The starting design is a 63-residue helical minibinder that rests its second and third helices and its C-terminal tail against a DNA-binding MarR family transcriptional regulator from Alphaproteobacteria.

Target: MDPILSPHPVPRPERPADPTASLVRSMRRIAQAIDVRSREIARLSGLTLPQLIVLQSVRSLGEVTTQAISRDAAMSAPTVVGVLDKLEAKGLVVRYRSTRDRRVVHVRTTEAGQAALADSPDLLGEGFIAAFGQLPVERRRDLAEALDVLAGFMVGAAPQG

Starting design: SEDERLALELARLDYQIANMGKDGYSPVLVHVEVGRLSEKVKGNPEAQAEWDRLFKIFKDAYL

Predicted complex (target, then binder):
Amino acid sequence: MDPILSPHPVPRPERPADPTASLVRSMRRIAQAIDVRSREIARLSGLTLPQLIVLQSVRSLGEVTTQAISRDAAMSAPTVVGVLDKLEAKGLVVRYRSTRDRRVVHVRTTEAGQAALADSPDLLGEGFIAAFGQLPVERRRDLAEALDVLAGFMVGAAPQG
Amino acid sequence: SEDERLALELARLDYQIANMGKDGYSPVLVHVEVGRLSEKVKGNPEAQAEWDRLFKIFKDAYL
Repeated sequence: MDPILSPHPVPRPERPADPTASLVRSMRRIAQAIDVRSREIARLSGLTLPQLIVLQSVRSLGEVTTQAISRDAAMSAPTVVGVLDKLEAKGLVVRYRSTRDRRVVHVRTTEAGQAALADSPDLLGEGFIAAFGQLPVERRRDLAEALDVLAGFMVGAAPQG
Repeated sequence: SEDERLALELARLDYQIANMGKDGYSPVLVHVEVGRLSEKVKGNPEAQAEWDRLFKIFKDAYL
């Protein structure tokens, strides 16, 4: 029997004996919450969740390549290209070739794209942001790291040592 | 075989995309599976072609 290194200050009423089952249920609840939020974002902004994420990435990074967007948004290159097609059709971004290296394609937001972002809701919502921000910084870091590890398992990448 | 297992995973993805949004077929989780298989199909032309077909459907429905 392993000792408890740090006693839980307030145990949850429904604490299962199988942490894998608990993890699966928590992941399903998170996925459902994201789906609900995605529908709300689309209703308020006219953008799908992937569209909003990529548009934010383009604004944040400035004139950037699709590879930079792929890293920043944590999306595959085909996904980023597909989303950029949709955003460009809406007039929210433009793509153009670099004058210094015409093999490189750059992306920037348009004035319409910047206006759409200014009117768009936050990705996670104000309540989530406020609650997460009230946690001690070590707890925020621990949660972010744990989720990053789990995300790595789901895409088949080996955890970094 | 590994090729047969990959074909079965793509058939399952096809079903997931067709049922996306219904109970148990969260678009977020389907998106994760799309991404996971995108690497596994590389180097297999038949699997790559099927993934490309499924991705176009997913893109038009979700992205």

The binder's helix 2 lies against target A31, I34, D35, M154 and V155. Helix 3 meets target P50, P78, T79, G82 and K86, and the tail reaches T48, Q51 and V83. All structures and binding outcomes here are computer predictions, not measurements. Each mutant is made from, and compared with, the parent sequence, meaning the best design so far.

Binder K59, in helix 3, lies against target G82 and makes a backbone hydrogen bond to K86. Is the K59Y mutant worse at binding the target than the parent sequence?

Prediction: No, it is about equivalent, and K59 stays. The tyrosine keeps both contacts and also leans on target K86, which seems to add little.

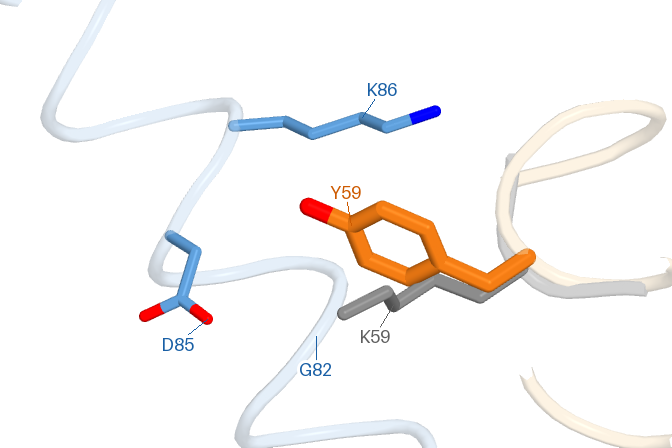
K59Y beside target G82, D85 and K86, with the old side chain in gray, the new one in orange and target residues in blue. Each close-up shows one of several predicted models, with close polar atoms joined by dashes; some don't hold up in repeat predictions, and the text doesn't count them.

Next along helix 3, binder D60 only grazes target K86. Is D60Y likely to hurt the interaction?

Prediction: No, the interaction probably stays the same, and the replacement is not kept. The tyrosine also just brushes K86, suggesting a peripheral position. A salt bridge appears between binder K59 and target D85 without evident benefit.

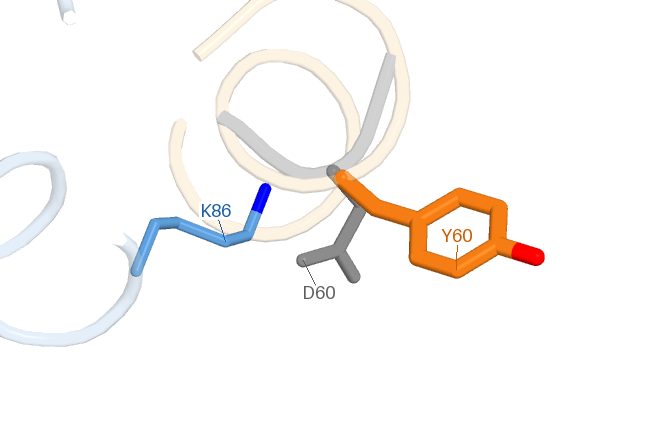
D60Y beside target K86.

Binder P27, at the start of helix 2, rests on target D35. True or false: compared with the parent sequence, P27K changes binding very little?

Prediction: True, and P27 stays. Binder K27 and V28 both form backbone hydrogen bonds to target D35, while binder K59 loses its bond to target K86. The gains and losses may cancel.

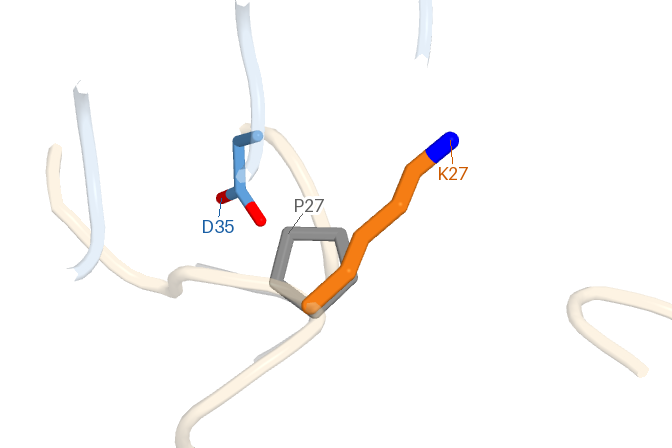
P27K beside target D35.

Binder V28, in helix 2, touches target I34, and binder K59 meets target G82 and K86. Does a mutant with V28A and K59Q bind worse than the parent sequence?

Prediction: Yes, it is worse, and neither replacement is kept. The mutant has no reliable modelled position on the target, so its contacts cannot be read. Alanine may be too short to cover I34, but the two effects cannot be separated.

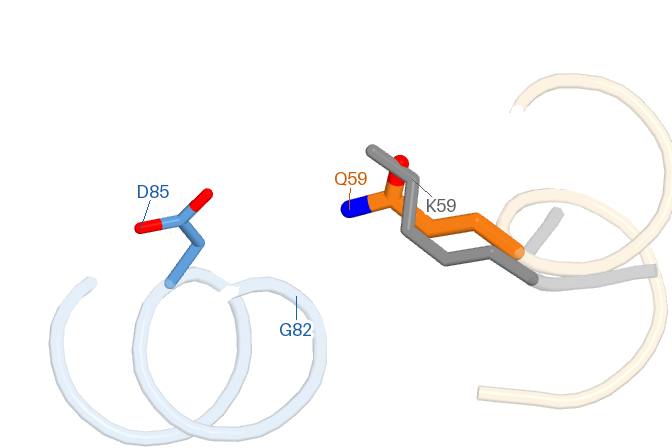
K59Q beside target G82 and D85.

In the binder's helix 2, L29 touches target A31, while S38 has no stable contact. Are L29F and S38Y together likely to hurt the interaction?

Prediction: No, they should actually help, and both enter the parent sequence. F29 keeps target A31 and reaches M27, while Y38 settles against target P78. The larger rings plausibly cover more nonpolar surface at separate patches, though neither can be credited alone.

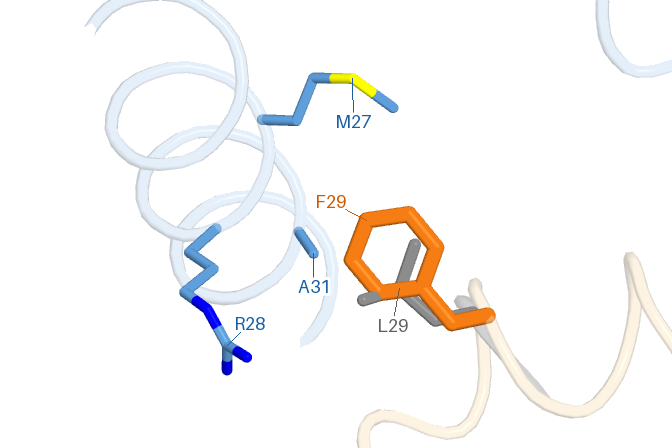
L29F beside target M27, R28 and A31.

Binder W51, in helix 3, also lies against target P78. True or false: W51F makes very little difference to binding?

Prediction: False; binding deteriorates, and W51 stays. Phenylalanine makes no lasting contact with the target. Aromatic faces pair well with proline rings, and it probably takes the larger tryptophan to reach P78 from here.

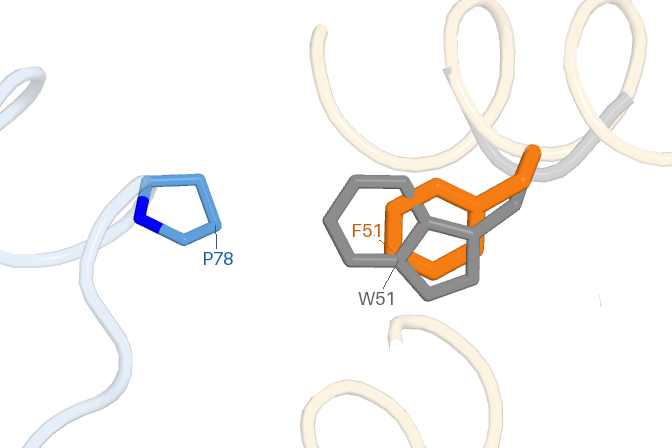
W51F beside target P78.

Binder K59 still sits on target G82, with its backbone hydrogen bond to K86. Is the K59D mutant worse at binding than the parent sequence?

Prediction: No, it is better, and K59D is carried forward. Aspartate gives up the G82 contact, keeps the backbone bond and adds a salt bridge to target K86. Since tyrosine removes the positive charge without benefit, the gain more likely comes from giving K86 a short polar partner.

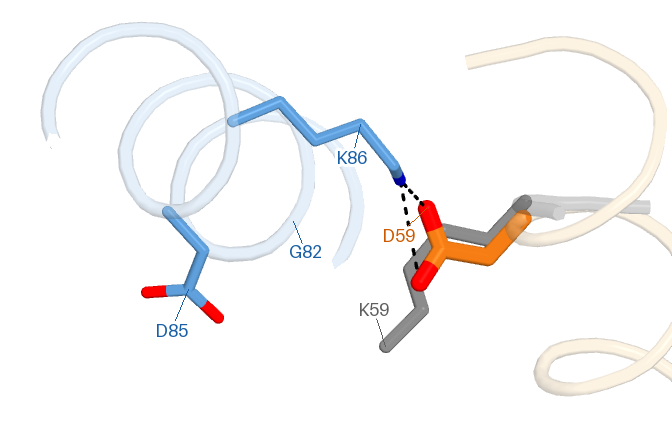
K59D beside target G82, D85 and K86.

Binder Y62, at the end of helix 3, rests against target P50. Would Y62L be likely to hurt the interaction?

Prediction: Yes, it likely hurts it badly, and Y62 stays. The mutant cannot be placed on the target with confidence. Leucine is hydrophobic too, so the loss suggests that P50 calls for the reach or flat face of a ring.

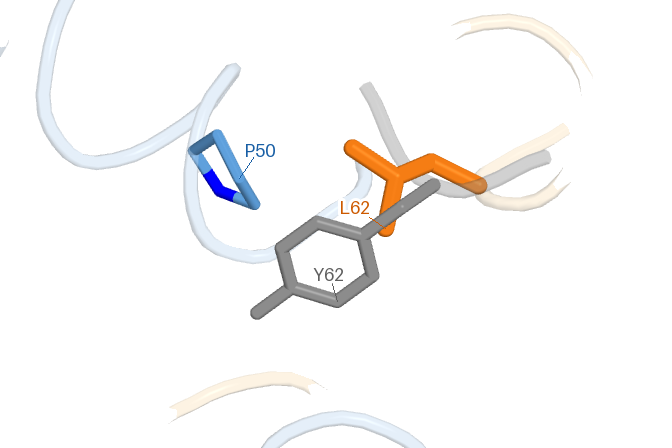
Y62L beside target P50, with the mutant laid onto the parent's pose.

In the binder's helix 2, F29 now touches target M27, A31 and M154, while V34 has no consistent contact. True or false: F29Q and V34L together change binding very little?

Prediction: False; binding deteriorates sharply, and both are dropped. No dependable bound arrangement emerges. Polar glutamine is probably a poor match for two methionines and an alanine, although the leucine could also disturb the binder's own packing.

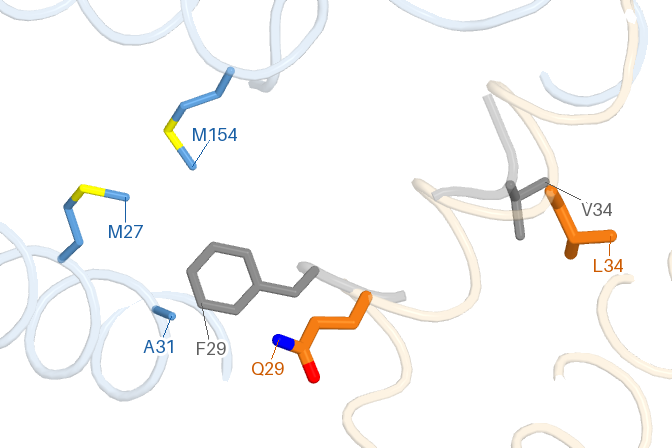
F29Q and V34L, shown with target M27, A31 and M154.

Binder V28 still lies against target I34. Does the V28W mutant bind worse than the parent sequence?

Prediction: Yes, it is worse, and V28 stays. Tryptophan touches I34 just as valine does, so the contacts do not explain the loss.

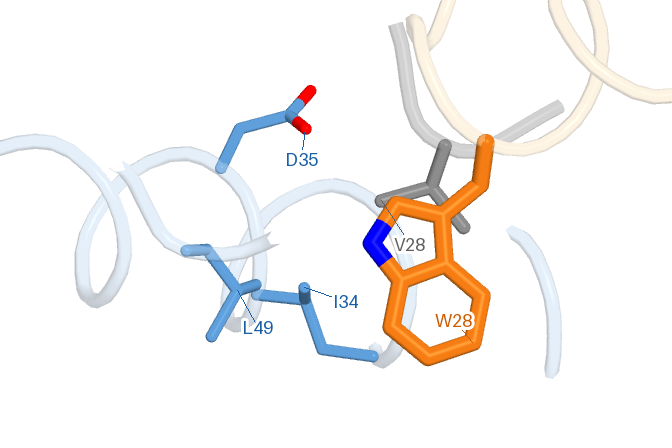
V28W beside target I34, D35 and L49.

Binder D59 forms a salt bridge with target K86. The binder's last residue, L63, nestles among target P50, T79 and V83 and makes backbone hydrogen bonds to T48 and Q51. Are D59Q and L63D together likely to hurt the interaction?

Prediction: Yes, they likely hurt it greatly, and neither is kept. Q59 loses the salt bridge, though it keeps the backbone bond to target K86, touches G82 and bonds to the backbone of T79. D63 stays on target P50 and V83 and gains a backbone bond to K86, but loses T48, Q51 and T79. A charge in this largely nonpolar spot is a plausible cause, though either replacement may contribute.

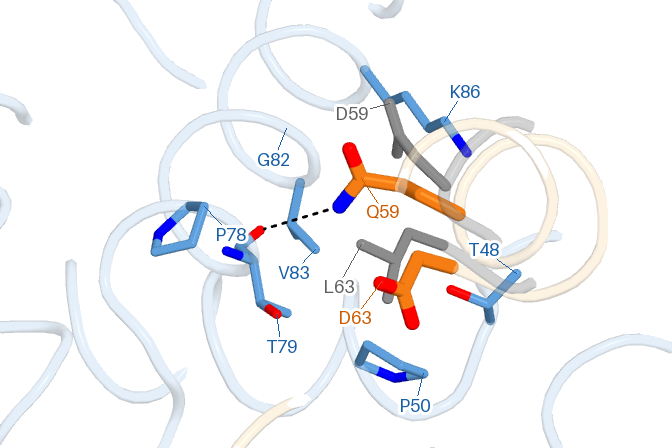
L63D and D59Q among target T48, P50, P78, T79, G82, V83 and K86.

Binder R36, in helix 2, now only brushes target M154, while binder L63 sits among target P50, T79 and V83. True or false: R36F with L63T leaves binding nearly unchanged?

Prediction: False; binding deteriorates steeply, and the parent sequence stands. F36 finds no stable contact. T63 keeps the backbone bonds to target T48 and Q51, still touches V83 and adds a hydrogen bond to K86, but no longer covers P50 or T79. This hints that leucine's nonpolar bulk matters, although R36F may share the blame.

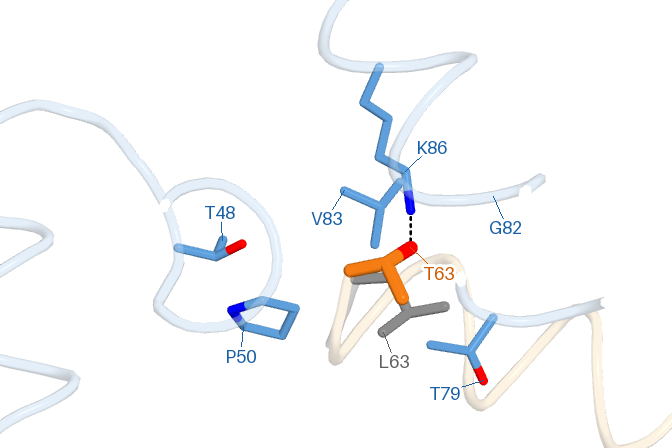
L63T among target T48, P50, T79, G82, V83 and K86.

Binder A49, in helix 3, has no lasting contact with the target. Is the A49K mutant worse at binding than the parent sequence?

Prediction: No, it is about equivalent, and A49 stays. Lysine finds no steady partner either, as expected for a position away from the interface.

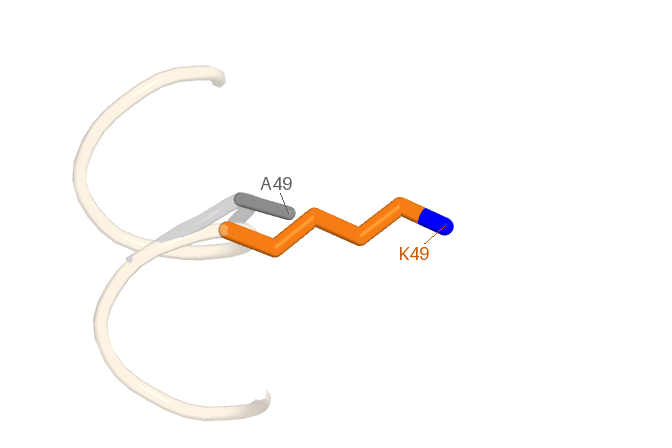
A49K, with no target residue close enough to be drawn.

Binder F55, in helix 3, lies across target P78 and T79. Is F55R likely to hurt the interaction?

Prediction: Yes, it likely hurts it severely, and F55 stays. The mutant's placement on the target is uncertain. A flexible, charged arginine presumably cannot stand in for a ring against the proline and the threonine's methyl group.

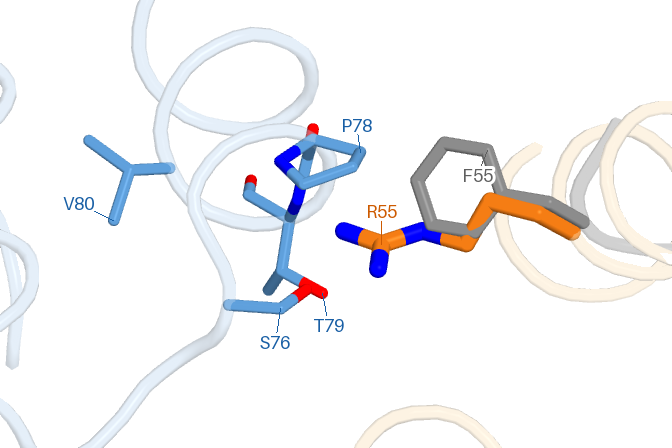
F55R beside target S76, P78, T79 and V80, with the mutant laid onto the parent's pose.

Binder Y62 still covers target P50. True or false: compared with the parent sequence, Y62G changes binding very little?

Prediction: False; binding deteriorates greatly, and Y62 stays. There is no trustworthy model of the complex. Glycine removes the side chain and may loosen the helix, but since helix-friendly leucine also fares badly, the missing tyrosine ring is the likelier common cause.

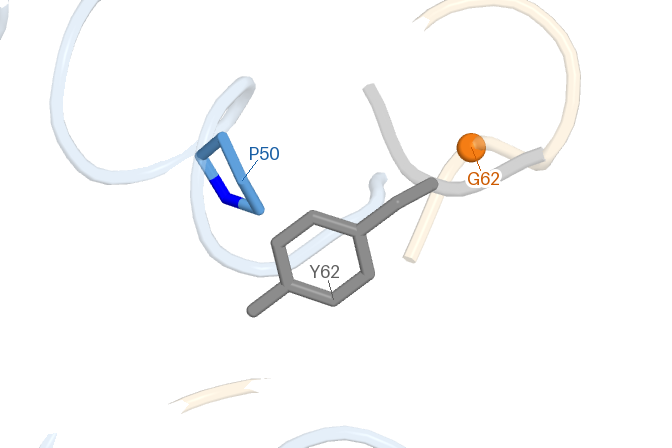
Y62G beside target P50, with the mutant laid onto the parent's pose.

Binder D59 holds target K86 through a salt bridge and a backbone hydrogen bond. Does the D59N mutant bind worse than the parent sequence?

Prediction: No, it is about equivalent, and D59 stays. Asparagine keeps the backbone bond and trades the salt bridge for a hydrogen bond to K86. A short side chain able to bond with that lysine therefore seems to matter more than a negative charge.

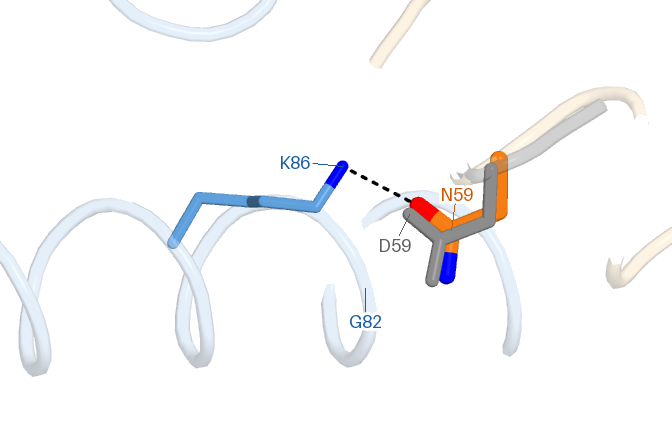
D59N beside target G82 and K86.

Binder G35, in helix 2, makes only glancing contact with target S76. Is G35D likely to hurt the interaction?

Prediction: No, it should actually help a great deal, and G35D is kept. The new aspartate fits against target M75 and S76 and hydrogen bonds to the backbone of S76 and to the side chains of S76 and T79. A carboxylate suits these amide and hydroxyl donors, which likely explains the gain. Replacing glycine may also steady the helix.

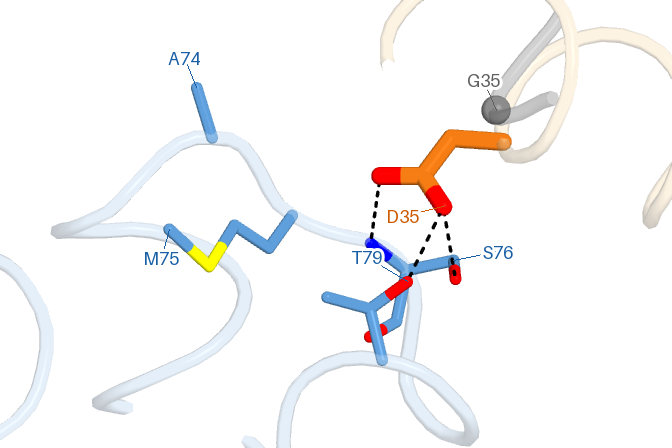
G35D beside target A74, M75, S76 and T79.

The best design overall carries L29F, G35D, S38Y and K59D. It is predicted to bind far better than the starting design, and its interface is modelled with confidence.

Final design: SEDERLALELARLDYQIANMGKDGYSPVFVHVEVDRLYEKVKGNPEAQAEWDRLFKIFDDAYL

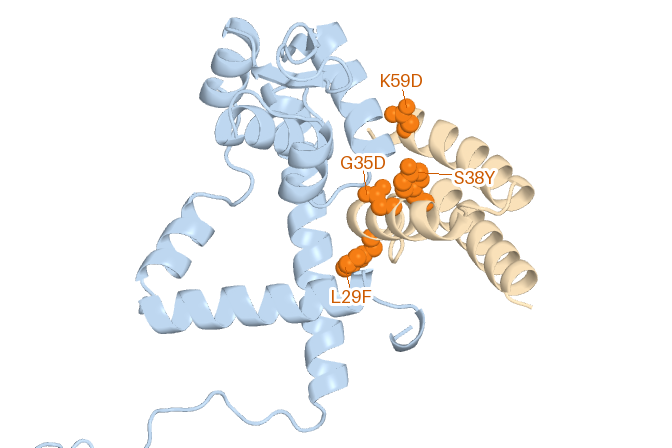
The whole final complex, with the target in pale blue, the binder in pale orange and the side chains that differ from the start as orange spheres.

What does this target want from a binder? The predictions favor large hydrophobic side chains on its nonpolar patches, especially rings on its prolines. Binder Y38, W51 and F55 gather around target P78, binder Y62 covers target P50, and binder L63 fills the space among target P50, T79 and V83. Binder F29 covers a separate patch of target M27, A31 and M154. The evidence is most direct for W51, F55 and Y62, since positions 29, 38 and 63 change only in double mutants.

The predictions also favor short polar side chains where the target offers hydrogen bond donors: aspartate at binder position 35 for target S76 and T79, and aspartate or asparagine at 59 for target K86. In the final model, binder S26 also bonds to target D35 and binder H31 to target T79, though no mutant tests either.

The replacements tried at binder positions 27, 49 and 60 make little predicted difference. The predictions argue against shrinking W51, removing the ring at 55 or 62 and putting tryptophan at 28, and, less certainly, against polar or charged side chains at 29 and 63.